Designing a minibinder for a Deinococcus DUF402 protein

The target is a DUF402 domain-containing protein from Deinococcus.

Target sequence: MKHKRFDHRNWSRAESDSQVRCDLPGSVLVDDRAGPVTQPLIRAFGDQYLTLLDSGFRWIYVQPTGRHHALTVMLDAAGRPVQLYVDTALDSGLDPDGWPYMTDLYLDVLAVCDANWQVTATQLKDEDEWWAAKQTGELSPEHAALAWAEAERVVIALQRGDFAPLAVVREYLAHSSEHAP

Starting binder sequence: QSFAEFLKYFDPEDMISFFEYLKEILEDLKKNGPGSSNSEEYERQLARLYKMFVDLDKQAKKFGIDLENV

Predicted complex (target, then binder):
């Protein structure tokens, strides 16, 4: 299983970025704002193409303690959500340098939402990586099943509008704008 | 969703483990009810889970496993 960190030190698409880590009740949050972007990140979602990273975009990561998922919210320069990205995880914690990590289960849930943050579509991602890890024995049968089960729980919560990490990001953004320079 | 397409890659141990997780998900969904979602969304979620159970059962029977007797 892959040890994954939300860390953009090698973000080749941007000339610079700023990362801020926040310790919240029951979660760790990392807020990363891109500076100038030389190679915008554009990806398909169904029959759409989304710009996930360009100059001034923000990626906000939330890692809830003791859960089997972590959320990245990708925001455009105007603060509008472009895509939600949910990793499935066996566990999570802090590395010795205090930075968040998770043990990746490879399956991801992608979502898009409207201007009111209501999820309008979801999509699974990286089923081939999950299968490859299963074939090598890297994922046990129990962990392989957990990944699919957690992805389903996440889809349900997103569709219901009660996915707790998303609420954490929205509360964070509300307080940030009140104190923005 | 591509779940049905990937069911063929589940081995018997995966299927048993996933069946137990699906039971937990269904129990939680029923316990929580519609919550903040409308009743149509809740019914779609229930229907989706029941379809996953049906598809999983069909696949398990190819390996001689009867999940309904667990």
């Amino acid at each position: 299983m892959k040890h994954k960190r939300f860390d953009h030190r090698n973000w080749s698409r941007a000339e610079s970025d700023s990362q801020v880590r926040c310790d919240l009740p029951g979660s760790v949050l990392v807020d990363d704002r891109a500076g100038p972007v030389t190679q915008p990140l554009i990806r398909a979602f169904g029959d759409q193409y989304l710009t996930l990273l360009d100059s001034g975009f923000r990626w906000i990561y939330v890692q809830p303690t003791g859960r089997h998922h972590a959320l990245t919210v990708m925001l455009d320069a105007a603060g509008r959500p472009v895509q939600l990205y949910v990793d499935t995880a066996l566990d999570s914690g802090l590395d010795p340098d205090g930075w968040p990590y998770m043990t990746d289960l490879y399956l991801d849930v992608l979502a898009v939402c409207d201007a009111n943050w209501q999820v309008t579509a979801t999509q699974l991602k990286d089923e081939d990586e999950w299968w490859a890890a299963k074939q090598t024995g890297e994922l046990s049968p129990e962990h392989a099943a957990l990944a699919w089960a957690e992805a389903e729980r996440v889809v349900i919560a997103l569709q219901r509008g009660d996915f707790a990490p998303l609420a954490v990001v929205r509360e964070y953004l509300a307080h940030s704008s009140e104190h923005a320079p | 969703q591509s779940f049905a397409e990937f069911l063929k890659y589940f081995d018997p141990e995966d299927m048993i483990s996933f069946f137990e997780y699906l039971k937990e998900i269904l129990e939680d969904l029923k316990k929580n009810g519609p919550g903040s979602s409308n009743s149509e969304e809740y019914e779609r979620q229930l229907a989706r889970l029941y379809k996953m159970f049906v598809d999983l059962d069909k696949q398990a029977k190819k390996f001689g496993i009867d999940l309904e007797n667990v």

All structures and binding effects described here are computed, and none has been measured.

Design 1. What do Y21→W and L29→W do in the starting binder's second helix? Prediction: Binding is far weaker, with no reliable complex. Y21 originally lies against target A145, L146 and A149, and L29 against target R160. Tryptophan may be too bulky at either site.

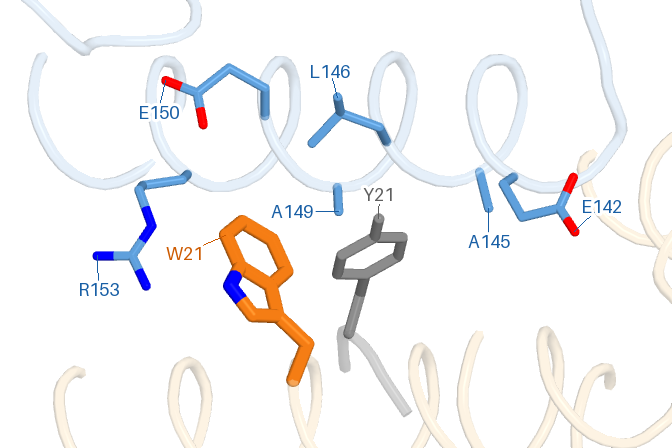
Y21→W near target A145, L146 and A149, with the old side chain gray, the new one orange and target residues blue. Only one of the repeated predictions is pictured each time, with dashes for its possible hydrogen bonds; the text counts only contacts that most of the models share.

Design 2. How does the starting binder fare with N32→K in the second helix and D55→A in the third? Prediction: The pair is beneficial and carries forward. N32 only grazes target R160, whereas the longer, positive lysine rests against it and forms a salt bridge with target D162. Binder S36 and S37 lose their hold on R160. Position 55 makes no steady contact either way, so the bridge is the likelier cause, though neither replacement is tested alone.

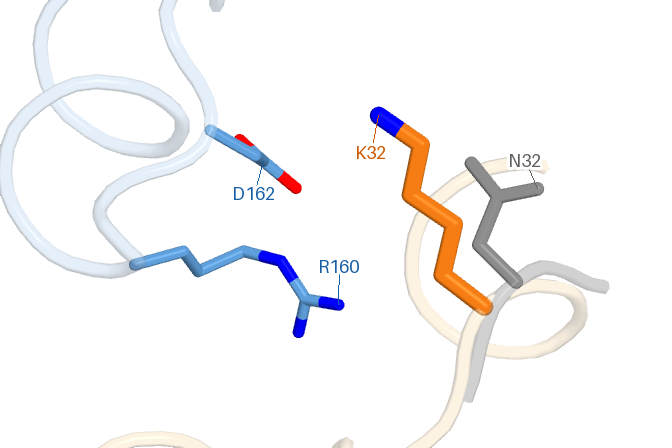
N32→K beside target R160 and D162.

Design 3. What if the second helix takes L29→F and K32→F? Prediction: Affinity falls steeply from design 2. Position 29 trades target R160 for I156, while F32 keeps neither the R160 contact nor the D162 bridge. Binder G33 and Q45 also let go of R160. Aromatic rings seem ill suited to this charged patch.

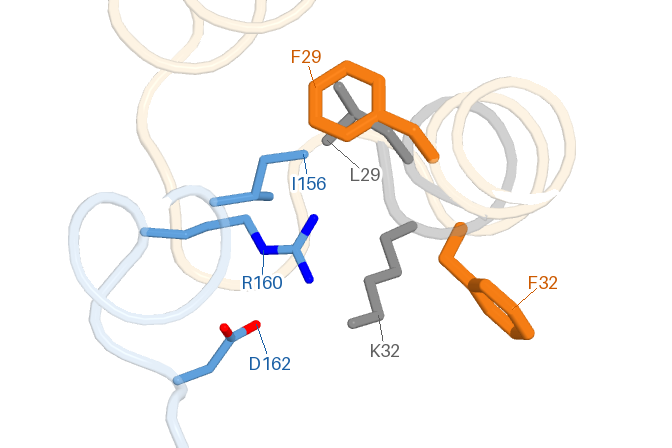
L29→F and K32→F with target I156, R160 and D162.

Design 4. What follows from F3→Y in the first helix and E13→R in the second? Prediction: The pair is strongly deleterious, leaving the binder's placement uncertain. In design 2, F3 sits against target W148 and E13 against target P141. The added hydroxyl, the reversed charge or both could be responsible.

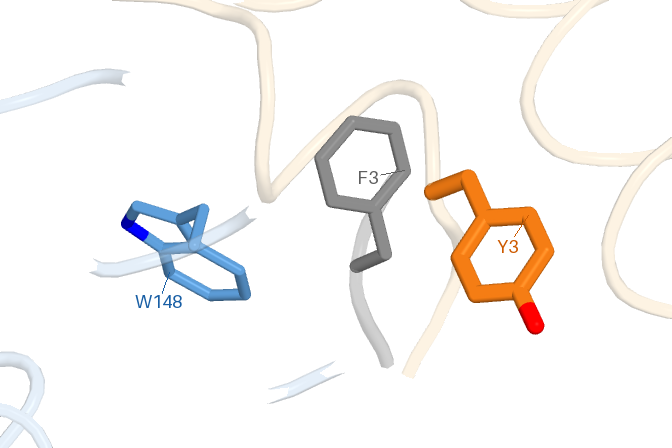
F3→Y near target W148, overlaid on the earlier pose.

Design 5. How do F10→Q, in the loop after the first helix, and R48→A, in the third helix, affect binding? Prediction: The design scores far below design 2 and has no dependable pose. F10 normally meets target W130 and W148, and R48 forms a salt bridge with target E152. An aromatic contact and a charge pair are removed together, so their costs cannot be separated.

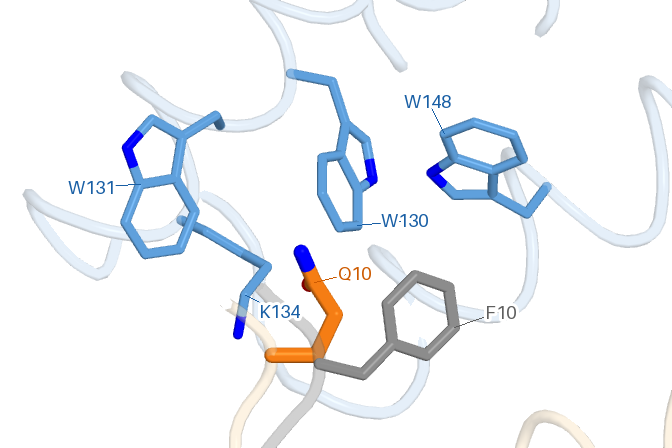
F10→Q near target W130 and W148, overlaid on the earlier pose.

Design 6. What does Y9→Q do on its own in the first helix? Prediction: Binding is much weaker than for design 2, and no convincing complex emerges. Y9 rests on target W131, and a flexible, polar glutamine probably cannot supply the same broad surface.

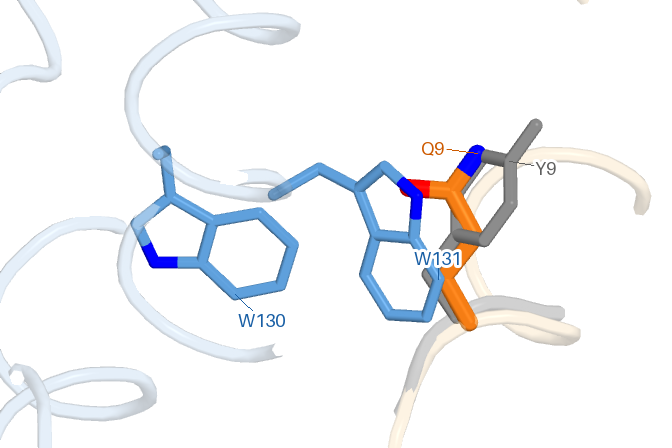
Y9→Q near target W130 and W131, overlaid on the earlier pose.

Design 7. What about S2→I, at the start of the first helix? Prediction: It is severely deleterious, again without a trustworthy pose. S2 has no steady target contact in design 2, so the contacts do not explain this result.

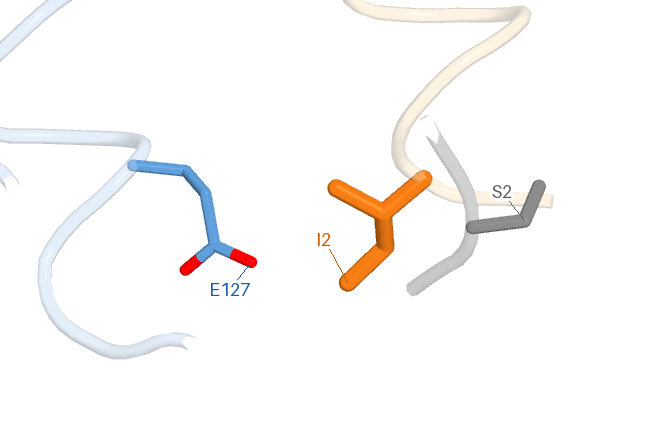
S2→I near target E127, overlaid on the earlier pose.

Design 8. What is the effect of E41→I in the third helix? Prediction: Affinity rises over design 2, making this the best design so far. Glutamate only brushes target Q159, while isoleucine settles against it. A branched hydrocarbon may fit better along the nonpolar part of that side chain.

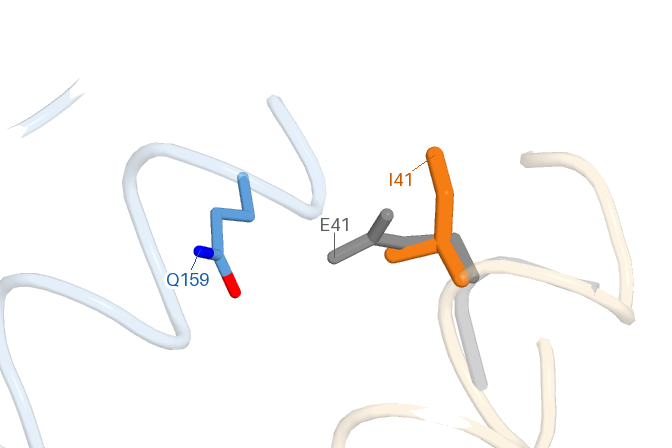
E41→I beside target Q159.

Design 9. Does S37→A, in the loop between the second and third helices, change binding? Prediction: It is neutral, and design 8 is retained. Alanine makes fuller contact with target R160 than serine does, but apparently adds little.

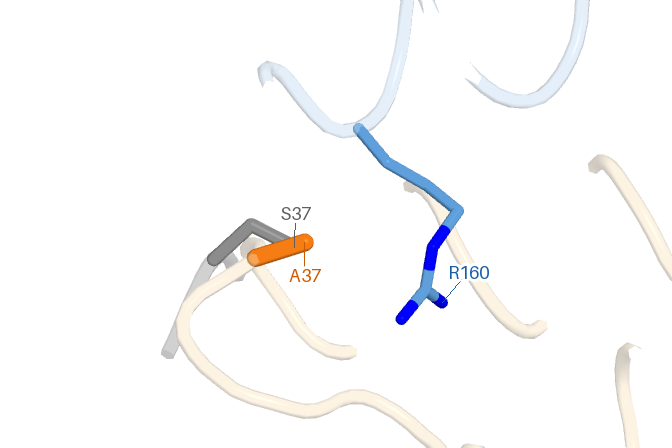
S37→A beside target R160.

Design 10. What happens when Y9→Q accompanies D14→H in the second helix? Prediction: Binding is weaker than for design 8. Q9 still touches target W131, but the backbone hydrogen bond to target K134 disappears. H14 keeps the contact with target P141 but, lacking a negative charge, loses the salt bridge to K134. Nearby, binder F6 and F10 change partners. The drop is milder than with Y9→Q alone, though the parent design also differs.

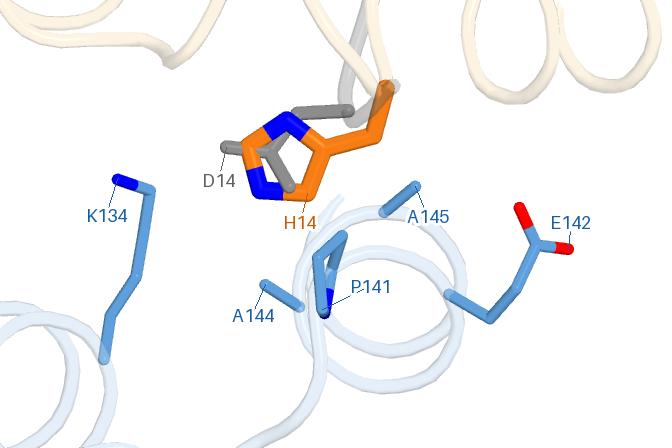
D14→H with target K134, P141 and E142.

Design 11. How does the binder respond to F10→L in the first loop and L56→I in the third helix? Prediction: It scores above design 8, and both replacements carry forward. F10 contacts target W130 and W148, whereas L10 lies on target P141. Binder F6 gains target W130 and A144, S2 reaches W148, and Y9 leaves W131, while binder D11 loses its salt bridge to target K134. Position 56 has no steady contact before or after. The smaller leucine may let the first helix seat better, but an indirect contribution from I56 remains possible.

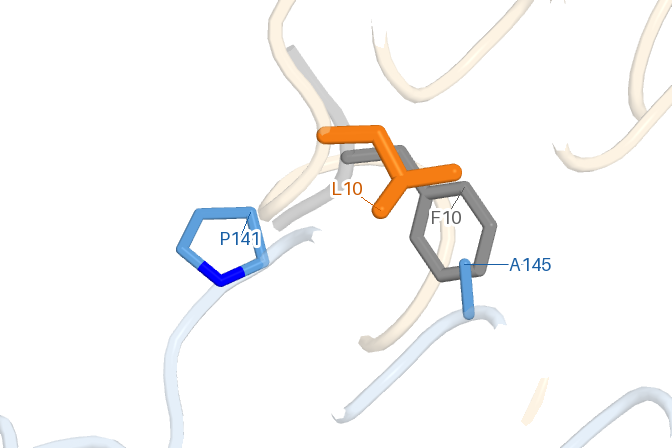
F10→L near target P141 and A145, with the old binder overlaid on the new pose.

Design 12. What comes of F6→R in the first helix and E24→T in the second? Prediction: Affinity falls relative to design 11. Position 6 leaves target W130, A144, A145 and W148 to touch W131 and form a salt bridge with D128, and the binder shifts. T24 makes only a hydrogen bond to target R153, where E24 makes a salt bridge. The new charge pair apparently cannot offset these losses.

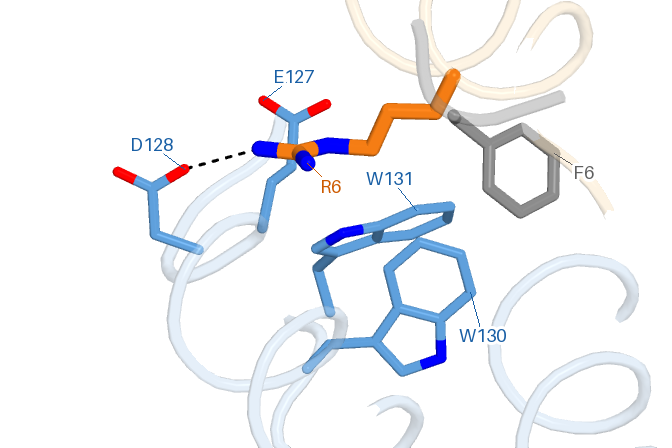
F6→R near target D128, W130 and W131, with the old binder overlaid on the new pose.

Design 13. How does design 11 take Y9→Q together with the loop replacement S36→N? Prediction: The combination is strongly deleterious. In design 11, Y9 spans target K134, S140, P141 and A144 and hydrogen bonds to the backbone of L139. Q9 reaches only W131 and K134, hydrogen bonding to the latter. Position 36 has no steady contact in either form, which points toward the lost tyrosine.

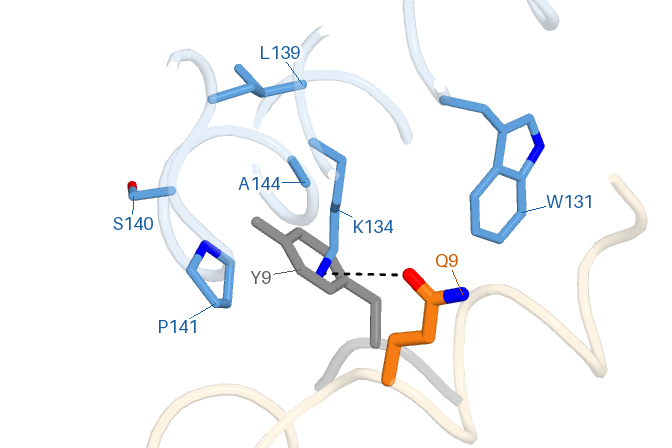
Y9→Q among target W131, K134, L139, S140, P141 and A144.

Design 14. Does S37→A matter when added to design 11? Prediction: Affinity is essentially unchanged, and serine stays. Both side chains merely skim target R160, consistent with a peripheral position.

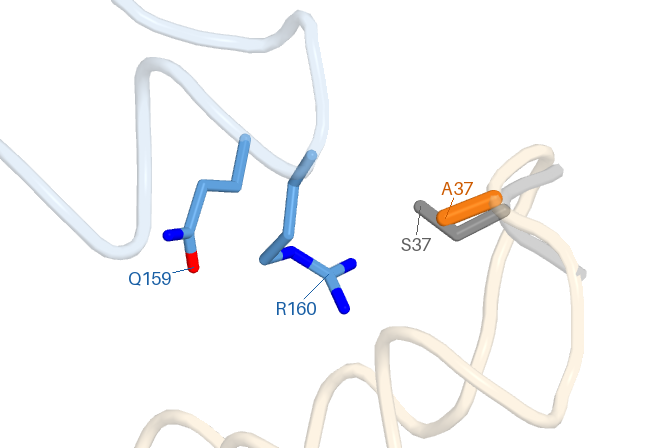
S37→A near target Q159 and R160.

Design 15. What results from Q1→N, at the binder's tip, combined with Y9→Q? Prediction: The design scores far below design 11. Neither residue at position 1 holds the target steadily. Q9 touches target W131 and K134 but gives up tyrosine's other contacts, and binder L10 comes away from target P141. Losing the ring is again the likely cause.

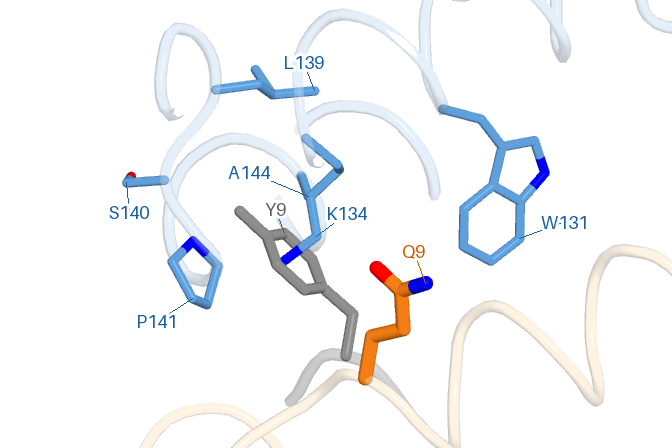
Y9→Q with target W131, K134, L139 and P141.

Design 11 is the best overall, carrying N32→K, D55→A, E41→I, F10→L and L56→I. Its interface is modelled with confidence, and its predicted binding is far stronger than that of the starting binder.

Final binder sequence: QSFAEFLKYLDPEDMISFFEYLKEILEDLKKKGPGSSNSEIYERQLARLYKMFVAIDKQAKKFGIDLENV

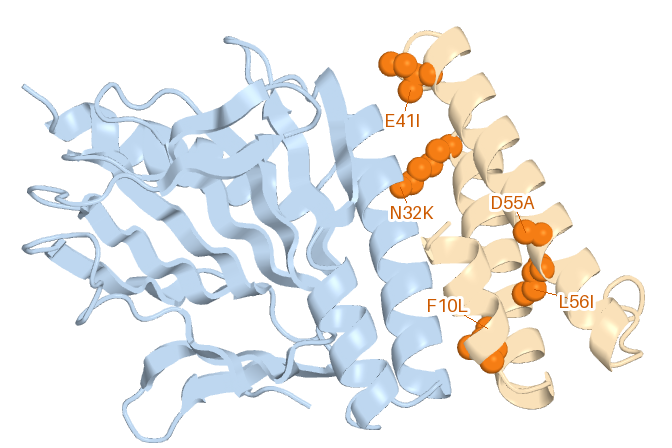
The final complex, with the target pale blue, the binder pale orange and side chains that differ from the start as orange spheres.

What does this target want from a binder? The predictions favor a nonpolar face over target W130, P141, A145, W148 and A149, supplied by binder F3, F6, L10, F18, Y21 and I25. They favor tyrosine at position 9, whose ring and hydroxyl suit the patch around target L139 to A144. Charged partners border this face: binder E24 pairs with target R153, R48 with E152, and K32 with D162, while binder L29 and K32 lie along target R160. Isoleucine is preferred to glutamate at position 41, although its contact with target Q159 is not steady in the final model. Position 37 accepts serine or alanine.

The predictions argue against glutamine at position 9 and isoleucine at position 2. With less certainty, because these replacements come in pairs, they also disfavor larger rings at 21, 29 and 32, polar side chains at 6 and 10, and removing the charges at 24 and 48.